# Fitting a nanobody to a leucine-bearing loop on a bacterial phosphoesterase

A leucine on a surface loop sits at the heart of this binding site, offering a greasy side chain to pack against and a polar backbone to hydrogen-bond with. The target is a bacterial phosphoesterase, and the binder is a 122-residue nanobody. All structures and binding effects here are computed, and none has been measured.

Target sequence: MHILVVSDSHGNTSNLKEAMLRHPEITRVLHCGDGEADIVALSAAYPSVRFDAVRGNCDLGALFPLRRLLRIAGRRIFMTHGHSYGTKYGVELLLERGRKDRADVVLFGHTHRRLIERQDGILLVNPGSIEGRFPARMATYVVLDLGDGVVTAEGYEL

Starting nanobody: QVQLQESGGGLVQAGGSLRLSCAASGTIVKNDSSGWYRQAPGKEREFVATIRSSGSTNYADSVKGRFTISRDNAKNTVYLQMNSLKPEDTAVYYCAVLSFSYDDDDDMNLYWGQGTQVTVSS

Predicted complex (target, then binder):
Amino acid sequence: MHILVVSDSHGNTSNLKEAMLRHPEITRVLHCGDGEADIVALSAAYPSVRFDAVRGNCDLGALFPLRRLLRIAGRRIFMTHGHSYGTKYGVELLLERGRKDRADVVLFGHTHRRLIERQDGILLVNPGSIEGRFPARMATYVVLDLGDGVVTAEGYEL
Amino acid sequence: QVQLQESGGGLVQAGGSLRLSCAASGTIVKNDSSGWYRQAPGKEREFVATIRSSGSTNYADSVKGRFTISRDNAKNTVYLQMNSLKPEDTAVYYCAVLSFSYDDDDDMNLYWGQGTQVTVSS
């Protein structure tokens, strides 16, 4: 099972849509925050796609929760934007939460920096920003592979 | 499972008021938040107001001080009181409800209503 992971779209609905169109077999999208308006637009337009989102620090609407613990394909996936976990100072608070929740995967955003690391048996993923800010910053995202083996992630750029 | 129906839209002169209602029917196991969004022709659907189960509210800057969101949990109904309406408020207004399954946090569902037209004439 493959899952599209995006974050920090900041009103760039077109880039998020492009990422979805590049992976037409993927019907589940996880958004790590700062994209409420984009998820609102795309969920209305693509009812066959399941969107799960959390609230980022720029999401004025506050529709989505601050954090989620998802169970997908037998995996425990903790998702948060990260602004409540001090991620500009490091990822230790996120990893502590992941250990408490026995997460297989921890997803976050906020920093706009793509990261894929494994630590303490936890796959820690930040998809980066799907908004980008060309030429200074490429638009990025991640695809999770929740197959029978170890969970993996692959980074992509638009 | 959850069906949302908006009502209370219509034509109003600038400076006027309208009250929108969003009635939820069907099975609602856990309601985390509700909100109002709007879409003008040729534009993306945009945030107007939200209310969480705690009672906390949030508003778009363009409507602060003019619009008030409220909820009647006994009736499963969310309201939007719109005062001092401007032509720029003209849009289809949509209700949104974020609901969770009783047994599973990963069963979050975002429900949309069909929309109600609000037209503000100058």

Numbering runs sequentially along each chain rather than following an antibody scheme. The leucine is the target's Leu63, in a loop stretch from Leu60 to Pro65. A helix carrying Glu36, Val40 and Ser43 lies on one side, and the site also takes in strands bearing Arg50, Asp52 and Arg68.

Every replacement is in the binder. Each mutant is built on, and compared with, the best design so far, called the parent.

## Threonine 50 to leucine

Binder Thr50, in CDR2, hydrogen-bonds to the backbone of target Gly61 and packs against Leu63. What happens with a larger, purely hydrophobic side chain?

Result: Predicted affinity decreases sharply, and no reliable complex emerges. Leucine lacks the hydroxyl and adds bulk beside the loop, and either could be responsible.

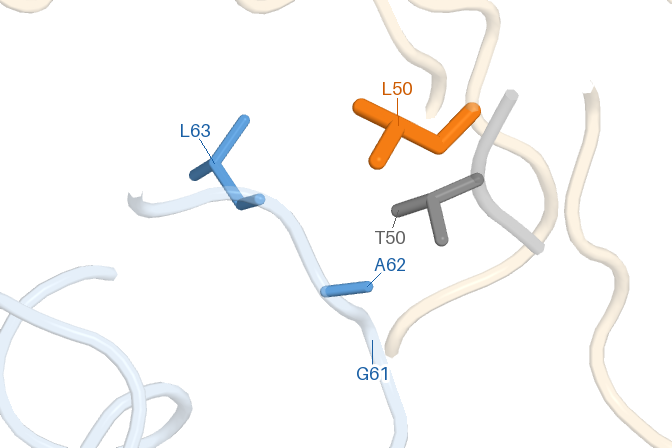
Threonine 50 to leucine beside target Gly61, Ala62 and Leu63, with the old side chain gray, the new one orange and target residues blue. Throughout, dashed lines are the polar contacts of just the one model drawn; a bond that most other predictions lack is treated as absent in the text.

## Asparagine 109 to glutamine

Binder Asn109, in CDR3, has no consistent contact with the target. Does an extra methylene matter?

Result: The mutant scores above the parent and takes its place. Gln109 packs against target Arg50, probably because the longer side chain spans a gap that asparagine cannot.

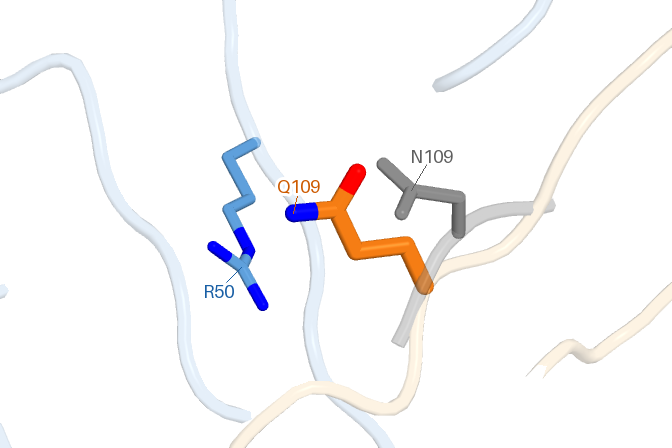
Asparagine 109 to glutamine, shown with target Arg50.

## Methionine 108 to leucine

Binder Met108, in CDR3, makes backbone hydrogen bonds with target Arg50 and Arg68 and packs against Pro65 and Arg68. How does a branched side chain compare?

Result: The modelled interaction gets stronger, so Leu108 joins Gln109 in the parent. It keeps the hydrogen bonds and Arg68 packing but leaves Pro65, while binder Arg52 gains a bond to the target's Leu63 backbone. The less flexible leucine may help settle CDR3.

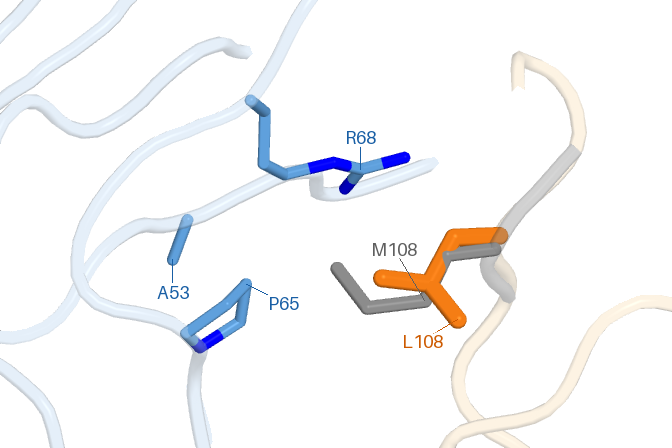
Methionine 108 to leucine near target Ala53, Pro65 and Arg68.

## Aspartate 32 to threonine, serine 34 to arginine, leucine 108 to valine

In CDR1, binder Asp32 grazes target Pro65, and Ser34 grazes Leu63. Binder Leu108 lies against target Arg68 and bonds with it and Arg50. What do these replacements do together?

Result: They are predicted to impair binding severely, leaving no dependable pose. A long arginine might crowd target Leu63, but the effects cannot be separated.

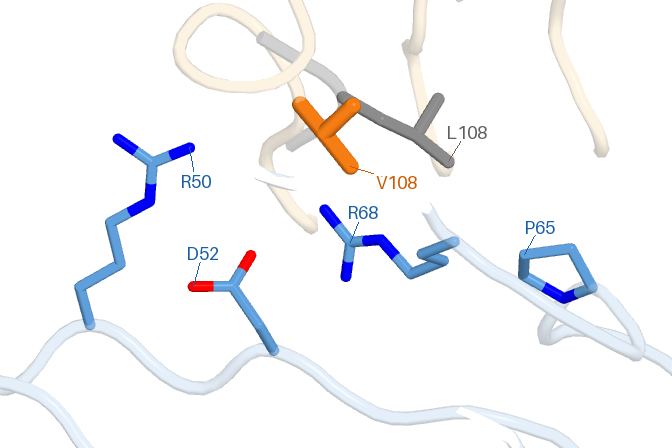
Leucine 108 to valine among target Arg50, Asp52, Pro65 and Arg68.

## Asparagine 58 to aspartate

Binder Asn58, in CDR2, lightly brushes target Leu60, Gly61 and Ala62. What does a negative charge do here?

Result: This mutant scores far below the parent. Asp58 brushes only Ala62, binder Arg52 loses its bond to target Leu63, and binder Asp107 sits close to the like-charged target Asp52. A carboxylate may be poorly suited to the loop's backbone carbonyls, though such faint contacts hardly explain so large a drop.

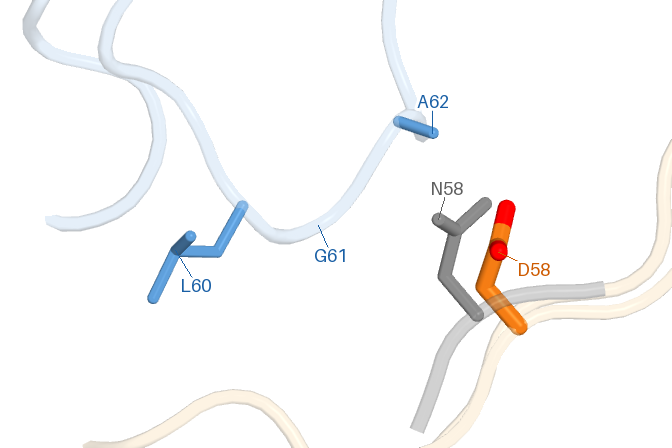
Asparagine 58 to aspartate beside target Leu60, Gly61 and Ala62.

## Aspartate 106 to asparagine

Binder Asp106, in CDR3, skims the target from Arg68 to Arg71. Does its charge count?

Result: Predicted affinity is essentially unchanged, and the parent keeps Asp106. Asn106 skims only Arg71, and the charge seems to contribute little at this edge of the interface.

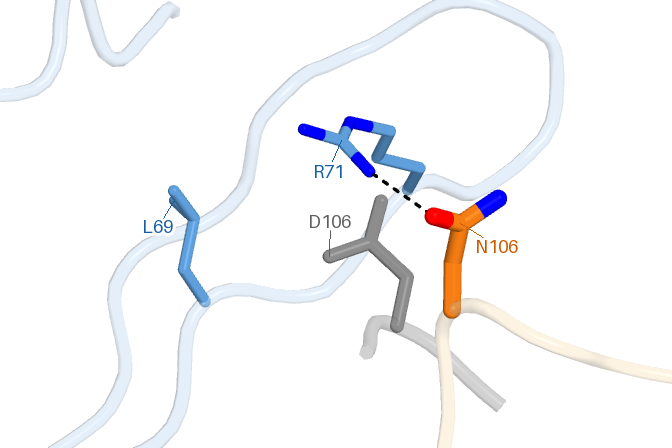
Aspartate 106 to asparagine near target Leu69 and Arg71.

## Serine 33 to leucine

Binder Ser33, in CDR1, both packs against target Leu63 and hydrogen-bonds to its backbone. How does leucine fare against leucine?

Result: The mutant is far inferior by the score, with no trustworthy binding pose. The likely cost is a lost hydrogen bond combined with extra bulk in a tight space.

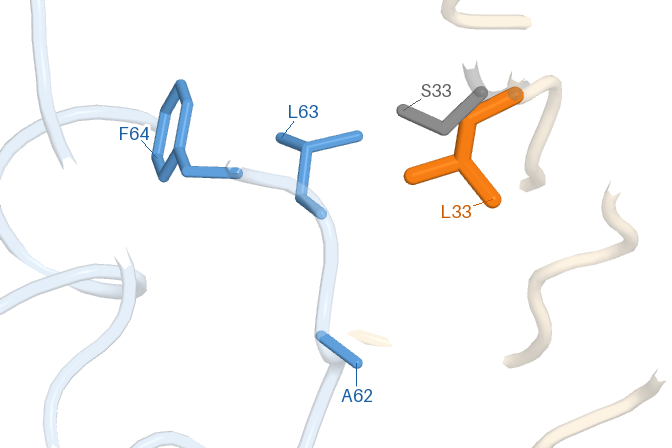
Serine 33 to leucine next to target Ala62, Leu63 and Phe64.

## Leucine 98 to isoleucine

Binder Leu98, in CDR3, rests against target Phe64. Does it matter where the side chain branches?

Result: The modelled interaction gets much weaker. Ile98 touches both Leu63 and Phe64, but binder Arg52 loses its bond to target Leu63. Branching nearer the backbone may nudge the target loop out of position, so an added contact need not mean a better fit.

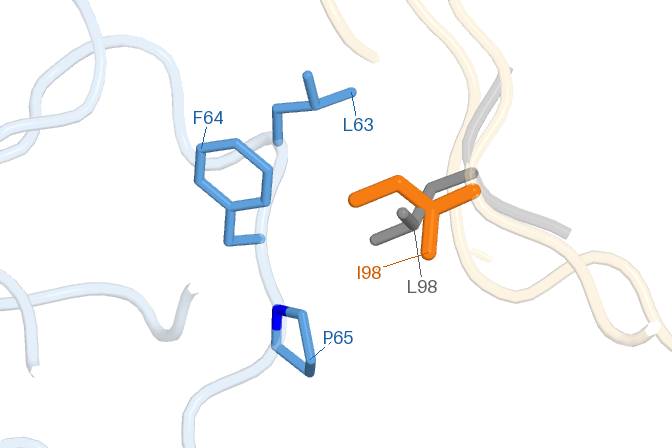
Leucine 98 to isoleucine against target Leu63, Phe64 and Pro65.

## Aspartate 32 to glycine, serine 33 to aspartate, leucine 108 to phenylalanine

Binder Asp32 just reaches target Pro65, Ser33 bonds to the Leu63 backbone, and Leu108 engages target Arg50 and Arg68. How does the interface respond when CDR1 and CDR3 change together?

Result: Predicted affinity falls steeply, and the model cannot place the binder with confidence. A charge pressed against the target loop is a plausible cause, but glycine's flexibility or phenylalanine's bulk could also contribute.

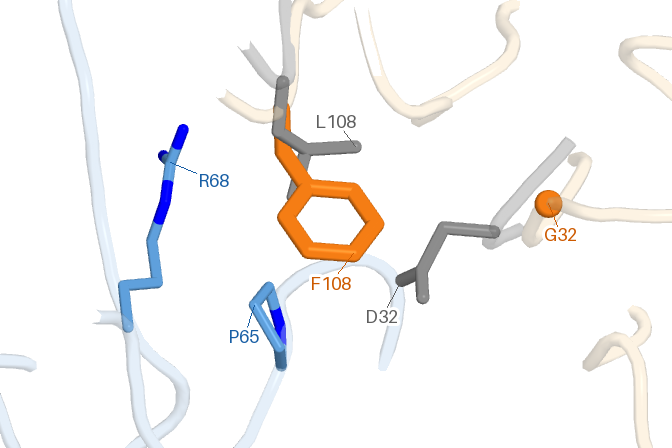
Leucine 108 to phenylalanine and aspartate 32 to glycine, with target Pro65 and Arg68.

## Serine 33 to asparagine

Binder Ser33 meets target Leu63 through packing and a hydrogen bond. Can another neutral, polar residue do that job?

Result: The replacement is predicted to impair binding, though less than leucine at this position. Asn33 keeps both interactions. However, binder Arg52 loses its bonds to target Ala62 and Leu63, Leu108 comes off target Arg68, and Asp107 nears target Asp52. The larger amide apparently fits at its neighbours' expense.

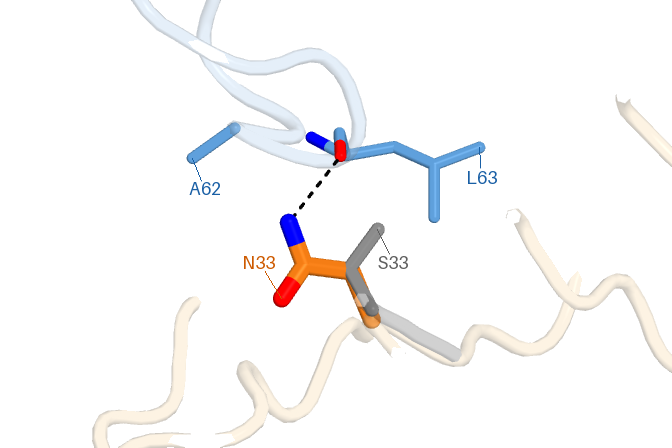
Serine 33 to asparagine beside target Ala62 and Leu63.

## Arginine 52 to phenylalanine

Binder Arg52, in CDR2, hydrogen-bonds to the backbone of target Ala62, Leu63 and Phe64, but lies near the like-charged Arg55. What does an uncharged ring do here?

Result: It scores far below the parent and yields no convincing pose. Phenylalanine removes the repulsion but offers no polar interaction in return, which probably suits this spot badly.

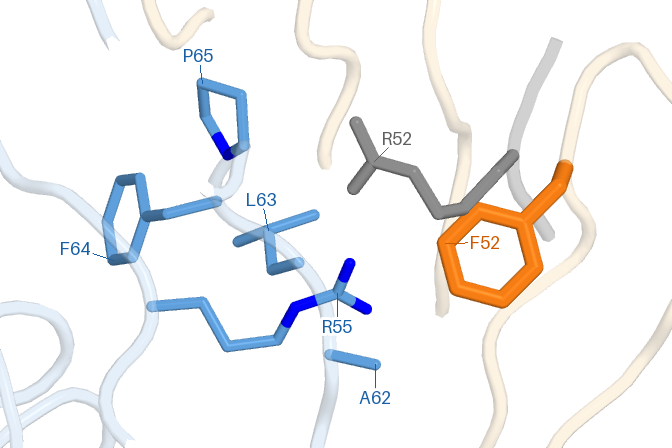
Arginine 52 to phenylalanine, with target Arg55 and the loop from Ala62 to Pro65.

## Aspartate 106 to threonine, leucine 108 to arginine, leucine 110 to aspartate

In CDR3, binder Asp106 skims the strand around target Arg71, Leu108 lies against Arg68, and Leu110 packs on Phe64. What follows from making this stretch more polar?

Result: The modelled interaction weakens drastically, and the pose becomes uncertain. Arg108 would bring positive charge to target Arg50 and Arg68, and Asp110 would put a charge against an aromatic ring. Neither is tested alone.

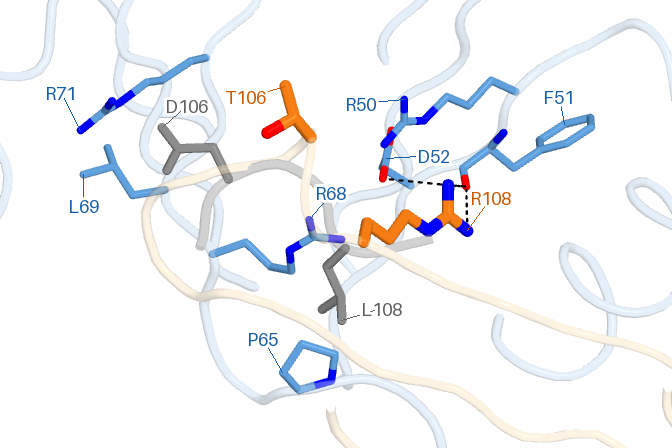
Leucine 108 to arginine and aspartate 106 to threonine, with target residues including Arg50, Asp52, Arg68 and Arg71.

## Threonine 50 to valine

Binder Thr50 packs against target Gly61 and Leu63 and bonds to the Gly61 backbone. What happens when a methyl takes the hydroxyl's place?

Result: Predicted affinity decreases greatly. Val50 keeps the packing but loses the hydrogen bond. Binder Asn58 gains a bond to the target's Leu60 backbone, while Arg52 loses its bond to Leu63. Since valine is about threonine's size, the missing hydroxyl is the simplest explanation for both this result and the leucine one.

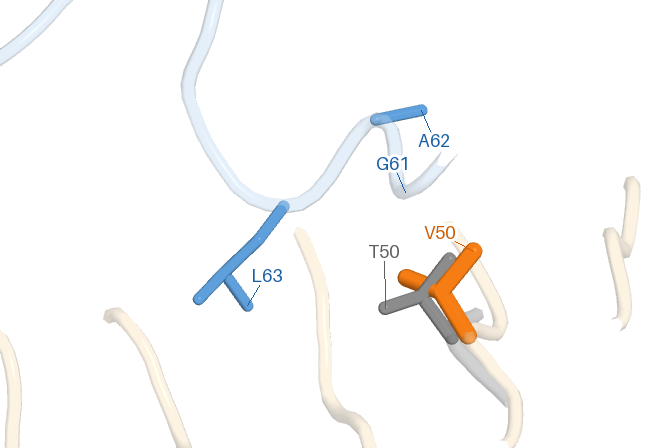
Threonine 50 to valine beside target Gly61, Ala62 and Leu63.

## Serine 33 to phenylalanine

Binder Ser33 tucks against target Leu63 and bonds to its backbone. How does an aromatic ring fare in its place?

Result: By the score, this mutant is greatly inferior, and it finds no credible pose. As with the other replacements here, the position seems to need something both small and able to donate a hydrogen bond.

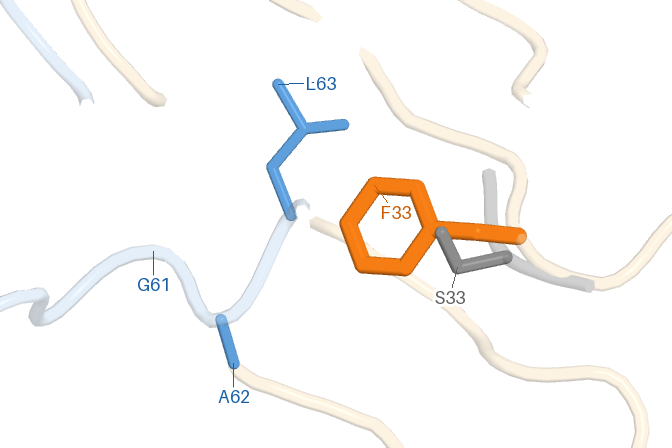
Serine 33 to phenylalanine near target Gly61, Ala62 and Leu63.

## Arginine 52 to glutamate, phenylalanine 100 to isoleucine, tyrosine 102 to arginine

Binder Arg52 bonds to the target loop's backbone while sitting near Arg55. Binder Phe100 and Tyr102, in CDR3, make no lasting target contact. What does reversing the charge at 52 do alongside these replacements?

Result: The combination is predicted to improve binding and becomes the parent. Glu52 gives up the backbone bonds, forms a salt bridge with target Arg55 and packs against Ala62. Ile100 and Arg102 still make no steady contact. Binder Leu108 loses its packing on target Arg68, and Asp107 lies near target Asp52. Turning repulsion into attraction is a plausible source of the gain, but no mutant isolates it.

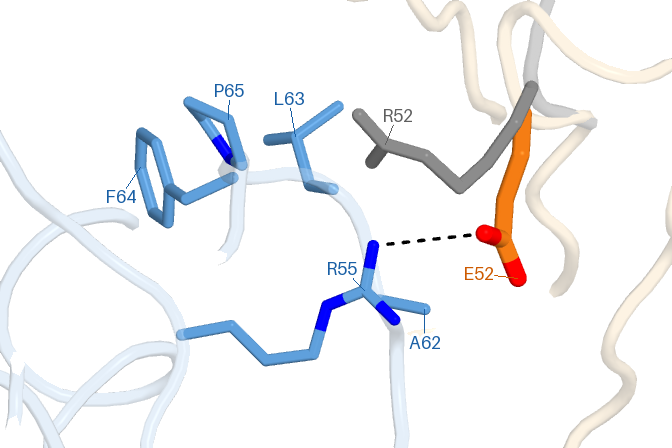
Arginine 52 to glutamate, with target Arg55 and the loop from Ala62 to Pro65.

## The overall best design

The best design carries Glu52, Ile100, Arg102, Leu108 and Gln109. It scores far above the starting nanobody, and its interface is predicted with confidence.

Final nanobody: QVQLQESGGGLVQAGGSLRLSCAASGTIVKNDSSGWYRQAPGKEREFVATIESSGSTNYADSVKGRFTISRDNAKNTVYLQMNSLKPEDTAVYYCAVLSISRDDDDDLQLYWGQGTQVTVSS

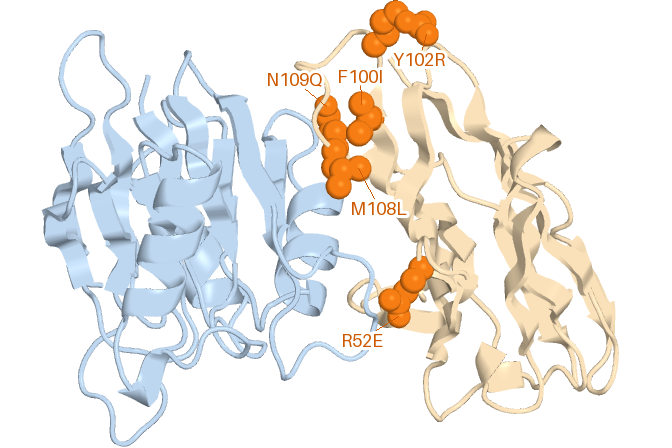
The whole final complex, with the target pale blue, the binder pale orange and side chains that differ from the start as orange spheres.

## What this target wants from a binder

The predictions favor small hydroxyl side chains against the target loop: binder Ser33 bonding to the Leu63 backbone and Thr50 to that of Gly61. Beside target Phe64, they favor leucine over isoleucine at binder position 98, with Leu110 completing the hydrophobic contact.

Near the target's arginines, they favor binder Leu108 and Gln109 alongside Arg50, with Asp107 pairing with Arg68. Binder Glu52 opposite target Arg55 is favored too, though only as part of a combination. Framework residues Tyr37, Arg45 and Trp112 hold the target helix around Val40, and Phe47 lies on Gly61, but none of these is varied.

The predictions argue against extra bulk at binder position 33, losing the hydroxyl at 50, phenylalanine at 52 and aspartate at 58. Even replacements that barely alter size can carry a large predicted cost when they lie against the target's Leu63 loop.